The target is the transcriptional activator HlyU from Glaciecola.

Target sequence: MDLKKLENSSKEAESLLKTLANSNRLMILCYLIKGPMTVSGLSESLALSQSAVSQHLLRLKQSNIVLVESKGKHAWYRIDSAEVTALMAVIQLIYCRNEEDLL

Starting nanobody, with residues numbered sequentially along the chain: QVQLVESGGGSVQAGGSLRLSCAASGSISDFLYMGWYRQAPGKQRELVAAIVNVGITVYADFVKGRFTISRDNAKNTVYLQMNSLKPEDTAVYYCKALDLYPPPGRPRAEYWGQGTQVTVSS

Co-folded model of the target and the binder:
Amino acid sequence: MDLKKLENSSKEAESLLKTLANSNRLMILCYLIKGPMTVSGLSESLALSQSAVSQHLLRLKQSNIVLVESKGKHAWYRIDSAEVTALMAVIQLIYCRNEEDLL
Amino acid sequence: QVQLVESGGGSVQAGGSLRLSCAASGSISDFLYMGWYRQAPGKQRELVAAIVNVGITVYADFVKGRFTISRDNAKNTVYLQMNSLKPEDTAVYYCKALDLYPPPGRPRAEYWGQGTQVTVSS
Repeated sequence: MDLKKLENSSKEAESLLKTLANSNRLMILCYLIKGPMTVSGLSESLALSQSAVSQHLLRLKQSNIVLVESKGKHAWYRIDSAEVTALMAVIQLIYCRNEEDLL
Repeated sequence: QVQLVESGGGSVQAGGSLRLSCAASGSISDFLYMGWYRQAPGKQRELVAAIVNVGITVYADFVKGRFTISRDNAKNTVYLQMNSLKPEDTAVYYCKALDLYPPPGRPRAEYWGQGTQVTVSS
């Protein structure tokens, strides 16, 4: 095993985990698993201000976890990583369950 | 469009085993996950087990190693092997699949089977 390669992989994993280590960002990602959402849609779903949601989405975008696409007059955010999508599916199946929470 | 067809339910004595199957048919689709939920009378539908497209499995705490989910990718089929069945496992078991790729501007499609009854007698 190459010790330098293992150390670099560990730092990349640490960076990802630090980005995910926020309850509001995890909740945003739980909703985005279902499909693309706007800032206003996430704001309503999470009972957070649009400015707070936008700051979390910027953090996720800067880490290449989400992508923004314009459709009509709105910006739609979606998860843009197959690996993060699978990870969040696991987290959602464990923690973000209950169909009422998704209404 | 996708149809989920469950089979393998039925009646068994406590301590017995059943194997549920769920075959996806219709339009070709890749799924983010497939899994099993159950609903007993008067209770909410609850996760039993799921398998995510990367092969990670998730089990509800009440499974305690008694059930095993597996997938045959060539057949688009998931199985739930249910061992050491208890009367409290009596429920309608539902297969669920969630599409891997959401259409632009729309939620991921979510598919449910019709349900299959599992009855465990004392």

All structures and effects on binding described here are predicted by computation, not measured in the laboratory.

## Variant 1: Y33P+R106I

Y33P+R106I comes out behind in the prediction relative to the template, the best design so far, which here is the starting nanobody. In the template, binder Tyr33 in CDR1 rests against helical target Leu93, while Arg106 in CDR3 only grazes target Gly35 and Pro36. The variant cannot be placed reliably on the target. Proline removes an aromatic ring and constrains the backbone, a plausible cost, but the two edits cannot be separated.

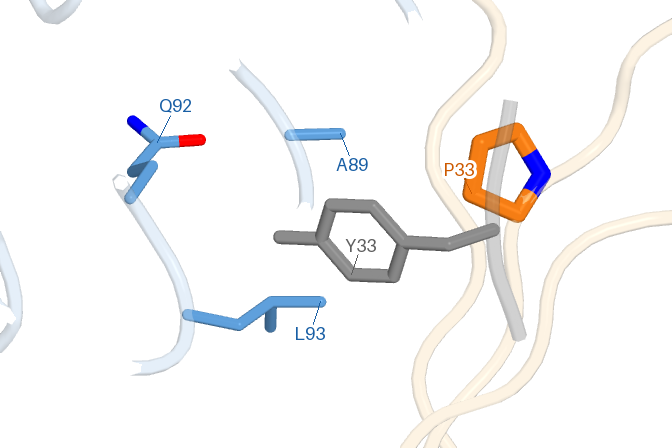
Y33P near target Ala89, Gln92 and Leu93, superposed on the template's pose, with the old side chain gray, the new one orange and target residues blue. Dashes in these pictures mark polar contacts in a single prediction; a bond that most other predictions lack is treated as absent in the text.

## Variant 2: P104E

P104E is predicted to be harmless, and the template is retained. Binder Pro104 in CDR3 makes only glancing contact with target Lys71. The glutamate lies near target Glu69, another negative charge, yet this has no evident cost, perhaps because a peripheral side chain can remain solvated.

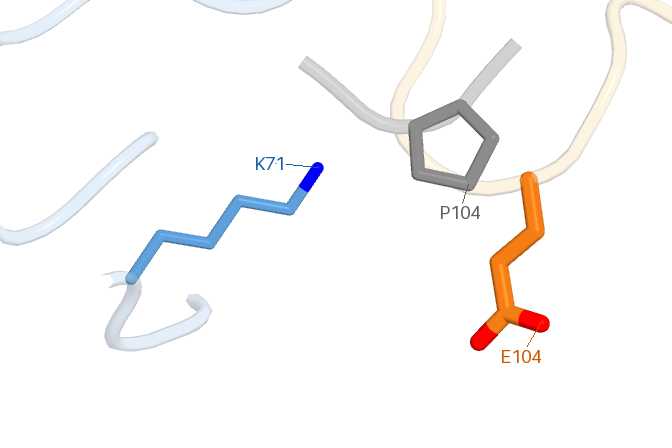
P104E beside target Lys71.

## Variant 3: R108E

R108E leaves the prediction about level and is not adopted. Binder Arg108 in CDR3 hydrogen-bonds to the backbone of target Ile33 and forms a main-chain hydrogen bond with Lys34. Glutamate holds no persistent contact, and the binder shifts. Binder Tyr33 now hydrogen-bonds to target Gln92, while binder Pro102 and Pro104 meet target Gly35 and Pro36, respectively. These gains may offset the lost bonds.

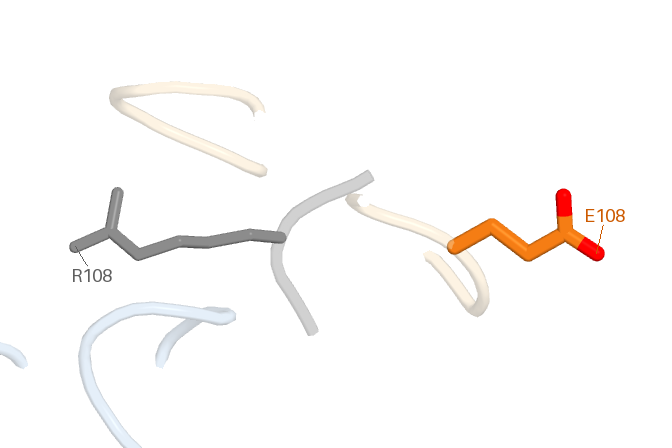
R108E, with the template superposed on the variant's pose and no target residue near enough to be drawn.

## Variant 4: V52P

With V52P the nanobody is less likely to bind, by the model, so the edit is dropped. Binder Val52 in CDR2 lies against target Ala86 and Val90, a nonpolar stretch of helix that suits a small branched side chain. The variant has no dependable docking. Proline is also nonpolar, but its ring and missing amide hydrogen may distort the start of CDR2.

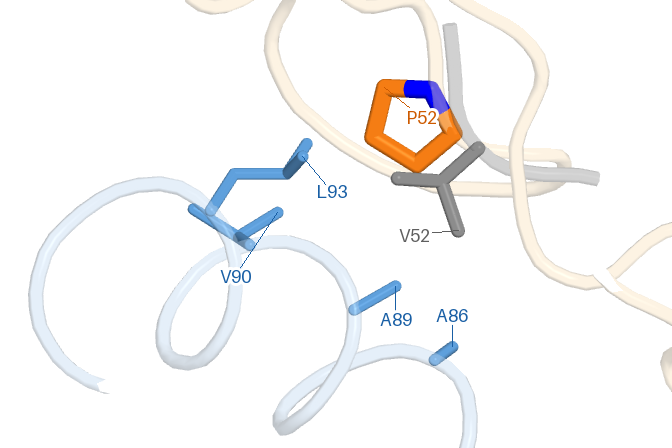
V52P facing target Ala86, Ala89, Val90 and Leu93.

## Variant 5: V58A

V58A is predicted to be harmful and is set aside. Binder Val58 in CDR2 helps cover target Leu93, along with binder Tyr33, Leu47 and Ala50. With alanine, the model finds no convincing complex. Removing two methyl groups probably leaves this hydrophobic cluster underfilled.

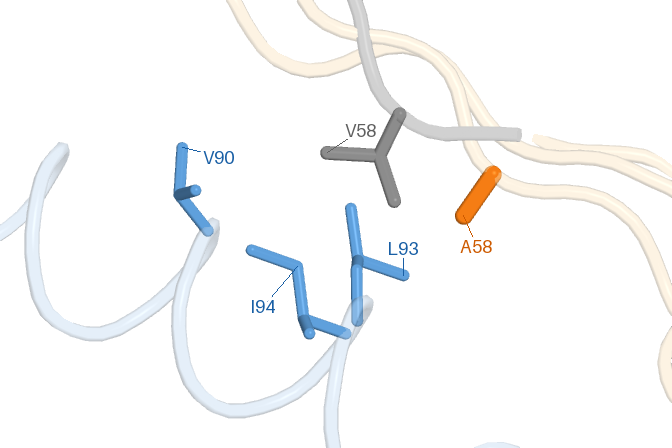
V58A near target Val90, Leu93 and Ile94.

## Variant 6: L32R+V52K

The pair L32R+V52K falls behind the template in the prediction and is discarded. Binder Leu32 in CDR1 contacts target Thr85 and Ala89, and Val52 contacts Ala86 and Val90 on the same helix. The variant's placement is uncertain. Both edits bring a long, charged side chain to a largely nonpolar surface, where shedding water is likely to be costly, though either could be responsible.

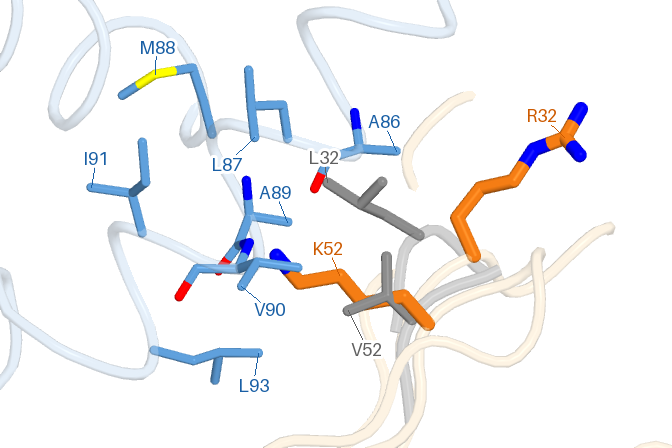
L32R+V52K superposed on the template's pose, along target residues Ala86 to Ile91 and Leu93.

## Variant 7: G105W

G105W is predicted to be advantageous and becomes the template. Binder Gly105 in CDR3 only brushes target Pro36 and Lys71. Tryptophan lies against both, reaches the strand residues Leu67, Val68, Glu69, Trp76, Tyr77 and Arg78, and hydrogen-bonds to Glu69. A broad indole is well suited to covering such a surface, including the aliphatic parts of its charged residues, while offering a hydrogen-bond donor.

Elsewhere, binder Gln44 gains contact and a hydrogen bond with target Glu100, and binder Arg45 forms a main-chain hydrogen bond with target Glu99. Binder Val52 and Val54 lose contact with target Ala86.

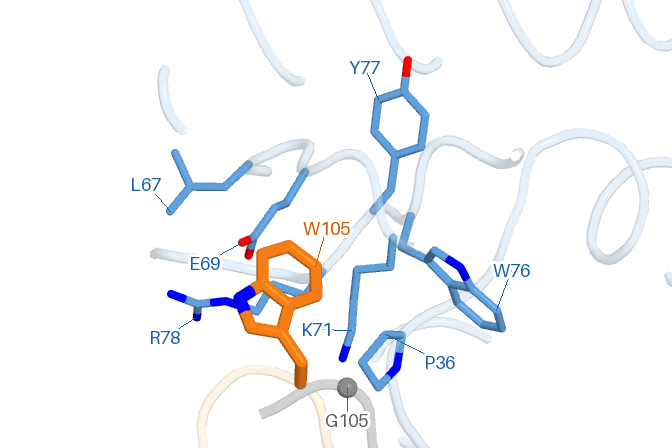
G105W among target Pro36, Leu67, Glu69, Lys71, Trp76, Tyr77 and Arg78, with the previous binder superposed on the new pose.

## Variant 8: R108K

R108K is predicted to be severely damaging and is not kept. Binder Arg108 bonds to the backbone of target Ile33 and Lys34, whereas the lysine variant has no reliable binding mode. Charge is conserved, so the shape and multiple donors of the guanidinium group may be what this pose needs. Glutamate was tolerated here, but in a shifted pose and before Trp105 was present.

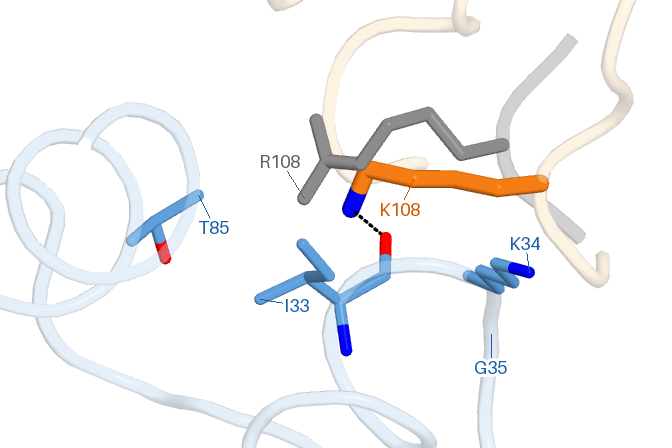
R108K near target Ile33, Lys34, Gly35 and Thr85.

## Variant 9: V58I

The model finds V58I about as likely to bind as the template, which stays. Binder Val58 touches target Leu93 and Ile94 in this template, and isoleucine touches the same pair. Taken with V58A, this suggests that valine supplies enough hydrophobic bulk and an extra carbon adds little.

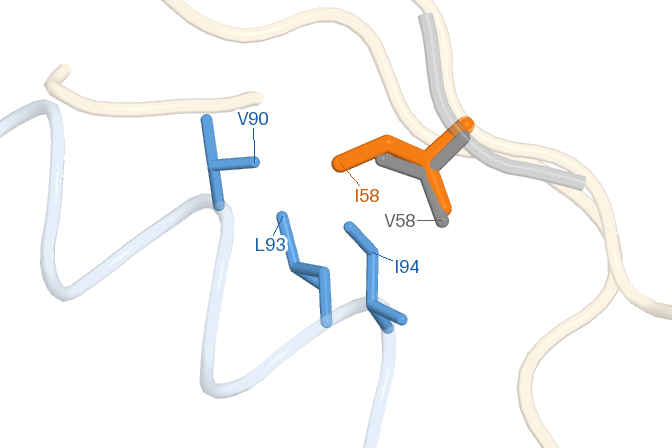
V58I beside target Val90, Leu93 and Ile94.

## Variant 10: P107R

P107R is predicted to be tolerated, without displacing the template. Proline and arginine at this CDR3 position both skim target Lys34, Gly35 and Pro36, and binder Val54 regains contact with target Ala86. So loose an association probably explains why very different side chains fare alike.

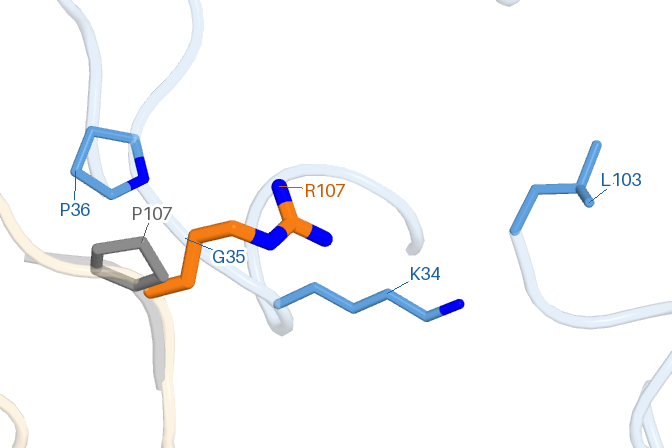
P107R near target Lys34, Gly35, Pro36 and Leu103.

## Variant 11: W105F+R108L

W105F+R108L comes out far behind in the prediction and is rejected. In the template, binder Trp105 covers the target's strands and bonds to Glu69, while Arg108 bonds to the backbone of target Ile33 and Lys34. No trustworthy complex emerges for the variant. Neither new side chain can donate a hydrogen bond, but how the loss divides between them is unknown.

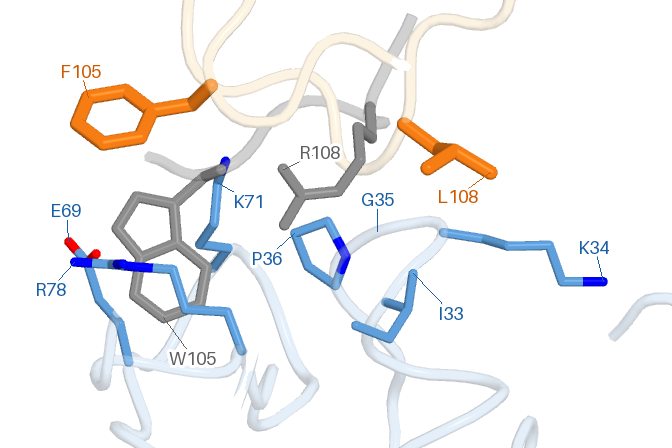
W105F+R108L superposed on the template's pose, near target Ile33 to Pro36, Glu69, Lys71 and Arg78.

## Variant 12: W105D

By the model, W105D makes binding much less likely, and Trp105 is retained. The broad contact with target Pro36 and the strands gives way to an unresolved docking. Aspartate covers little surface and would put a negative charge near target Glu69. Since the starting design docks with glycine here, the charge may add to the cost of losing the ring.

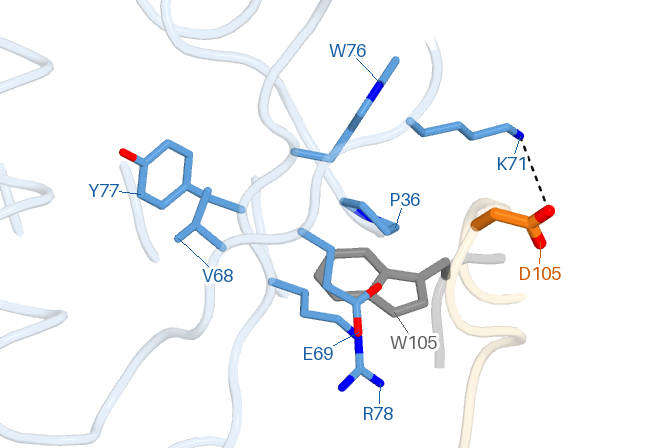
W105D amid target Pro36, Val68, Glu69, Lys71, Trp76, Tyr77 and Arg78.

## Variant 13: Y33G+P107A

Y33G+P107A is predicted to be very harmful, leaving the template unchanged. Binder Tyr33 normally covers target Leu93, and Pro107 lightly touches the target's Lys34 to Pro36 segment. The model cannot settle on a position for the variant. Because position 107 accepts arginine, loss of the tyrosine ring is the likelier cause, although neither edit is tested alone.

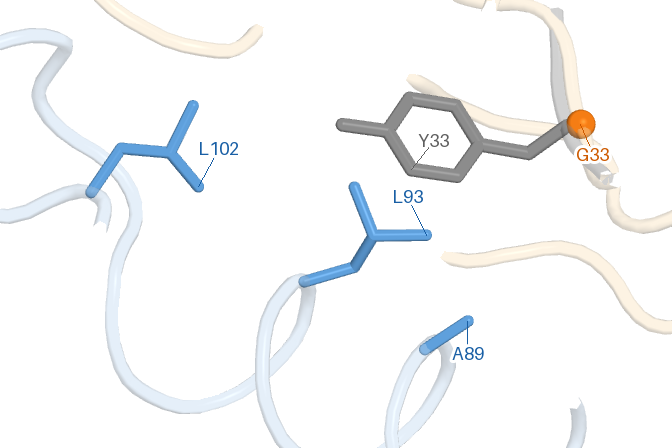
Y33G superposed on the template's pose, near target Ala89, Leu93 and Leu102.

## Variant 14: A50L+R106Y

The prediction puts A50L+R106Y well behind the template, and neither edit is kept. Binder Ala50 in CDR2 sits directly against target Leu93, whereas Arg106 is at the margin, by target Gly35 and Pro36. The variant yields no credible docking. Leucine may overcrowd the cluster around Leu93, but Arg106 is also replaced in variant 1, which likewise falls behind, so its role remains open.

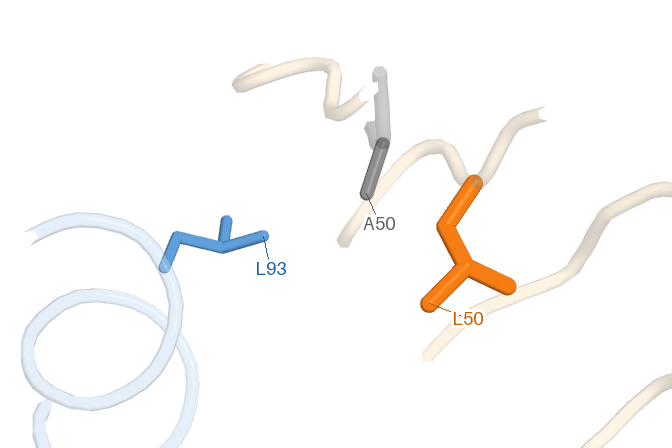
A50L opposite target Leu93.

## Variant 15: L98V

L98V is predicted to be helpful and is carried forward in the template. Binder Leu98 in CDR3 has only marginal contact with target Ile33, and valine has no consistent partner. Binder Tyr33 gains contact with target Ala89. The shorter side chain may let neighboring residues settle, but its own contacts do not explain the gain.

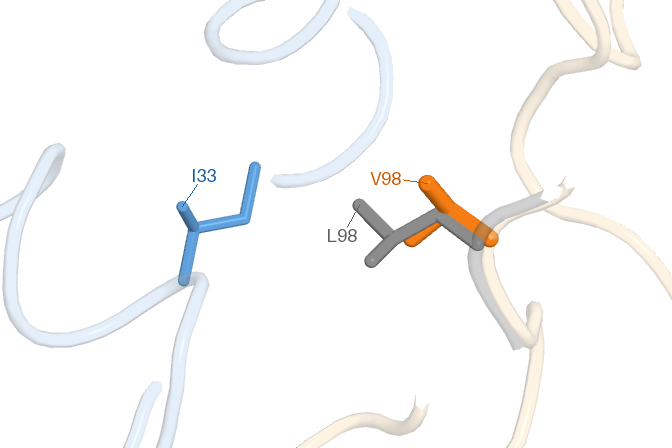
L98V near target Ile33.

## Variant 16: I56T+V58I

I56T+V58I makes no appreciable difference to the prediction, and the template stands. Threonine at CDR2 position 56 keeps the contact with target Val90, and Ile58 keeps those with target Leu93 and Ile94. Binder Tyr33 loses its contact with target Ala89. As V58I alone is neutral, position 56 appears to accept a smaller, more polar side chain that is still β-branched.

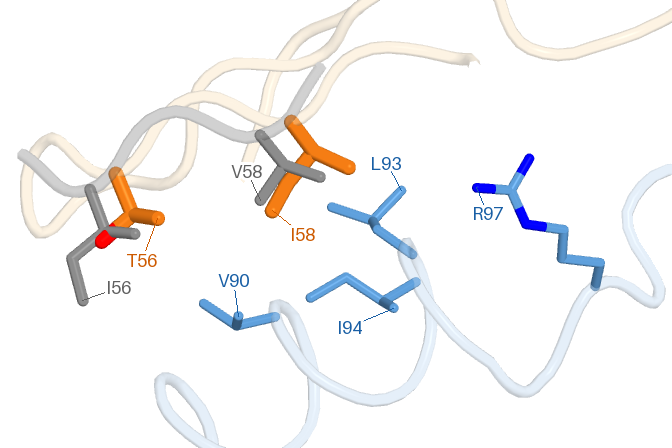
I56T+V58I near target Val90, Leu93, Ile94 and Arg97.

## Variant 17: I56V+E110S

I56V+E110S comes out ahead in the prediction, and both edits enter the template. Valine preserves the contact of binder position 56 with target Val90. Binder Glu110 in CDR3 lies near the similarly charged target Glu99, while serine is neutral and makes no lasting contact.

The target's C-terminal Leu103 now meets binder Tyr33 and Val98, and its backbone hydrogen-bonds to binder Lys96. Binder Tyr33 loses target Ala89, and backbone hydrogen bonds from binder Arg45 to target Glu99 and from binder Tyr59 to target Arg97 disappear. Relieved repulsion may let the target's tail rearrange, but neither edit is isolated.

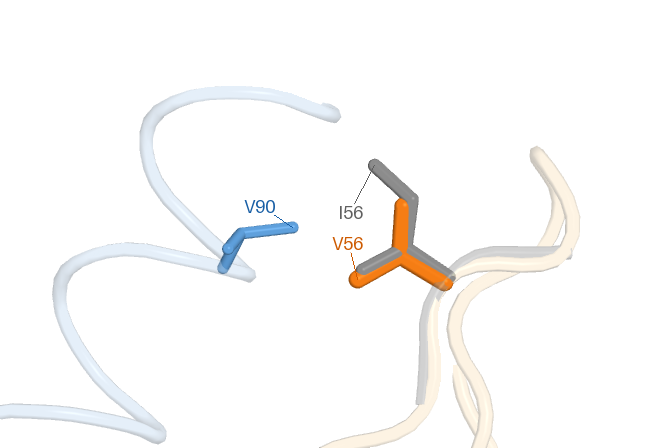
I56V beside target Val90.

## Variant 18: L32I+R108K

A much lower likelihood of binding is predicted for L32I+R108K, which is not adopted. Binder Leu32 lies against target Thr85 and Ala89, and Arg108 now rests on target Lys34 as well as making its two backbone bonds. The variant's docking is unreliable. R108K alone was severely damaging in an earlier template and could account for this, so little can be concluded about Ile32.

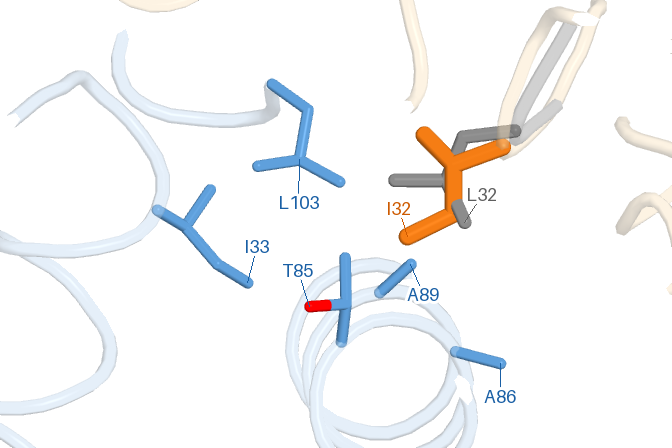
L32I near target Ile33, Thr85, Ala86, Ala89 and Leu103.

## Variant 19: W105Y

W105Y is predicted to be damaging, and the template is kept. Binder Trp105 contacts target Pro36, Leu67 to Glu69 and Trp76 to Arg78, and hydrogen-bonds to Glu69. Tyrosine contacts only target Lys71. An aromatic ring with a donor thus seems insufficient without the size and geometry of the indole.

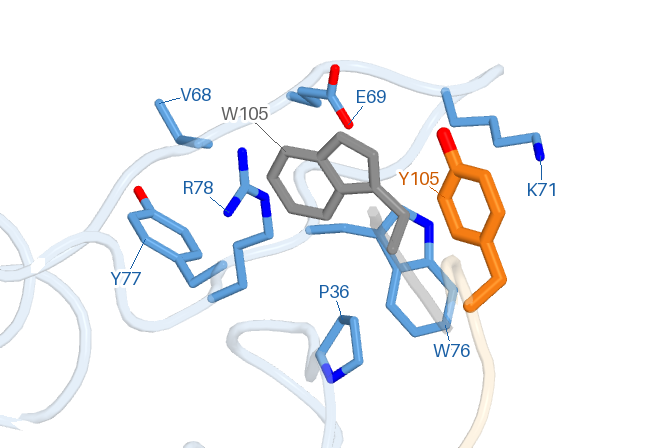
W105Y near target Pro36, Val68, Glu69, Lys71, Trp76, Tyr77 and Arg78.

## The final design

The best design is variant 17, which carries I56V+L98V+G105W+E110S. It comes out far ahead of the starting nanobody in the prediction, with moderate confidence in the modelled interface.

Final sequence: QVQLVESGGGSVQAGGSLRLSCAASGSISDFLYMGWYRQAPGKQRELVAAIVNVGVTVYADFVKGRFTISRDNAKNTVYLQMNSLKPEDTAVYYCKAVDLYPPPWRPRASYWGQGTQVTVSS

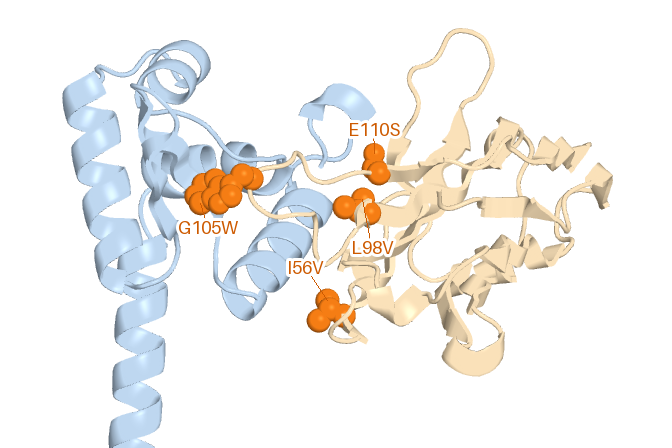
The final complex, with the target pale blue, the binder pale orange and side chains that differ from the start as orange spheres.

## What the predictions favor

The predictions favor hydrophobic cover for the target helix spanning Thr85 to Ile94. Binder Tyr33, Leu47, Ala50 and Val58 surround target Leu93, while Leu32, Val52, Val54 and Val56 line the helix beside it. Position 58 suits valine or isoleucine, and position 56 accepts isoleucine, valine or threonine.

In CDR3, the model prefers tryptophan at 105, spread over the target's strands and bonded to Glu69, together with arginine at 108 against the backbone of target Ile33 and Lys34. Positions 104 and 107 tolerate the charged residues tried. The target's acidic tail appears to suit a neutral residue at binder position 110, with binder Tyr33, Lys96 and Val98 holding target Leu103.

The predictions argue against proline at 52, alanine at 58, aspartate or tyrosine at 105, and lysine at 108. On evidence from paired edits only, they also discourage charges at 32 and 52, removal of the ring at 33, and added bulk at 50.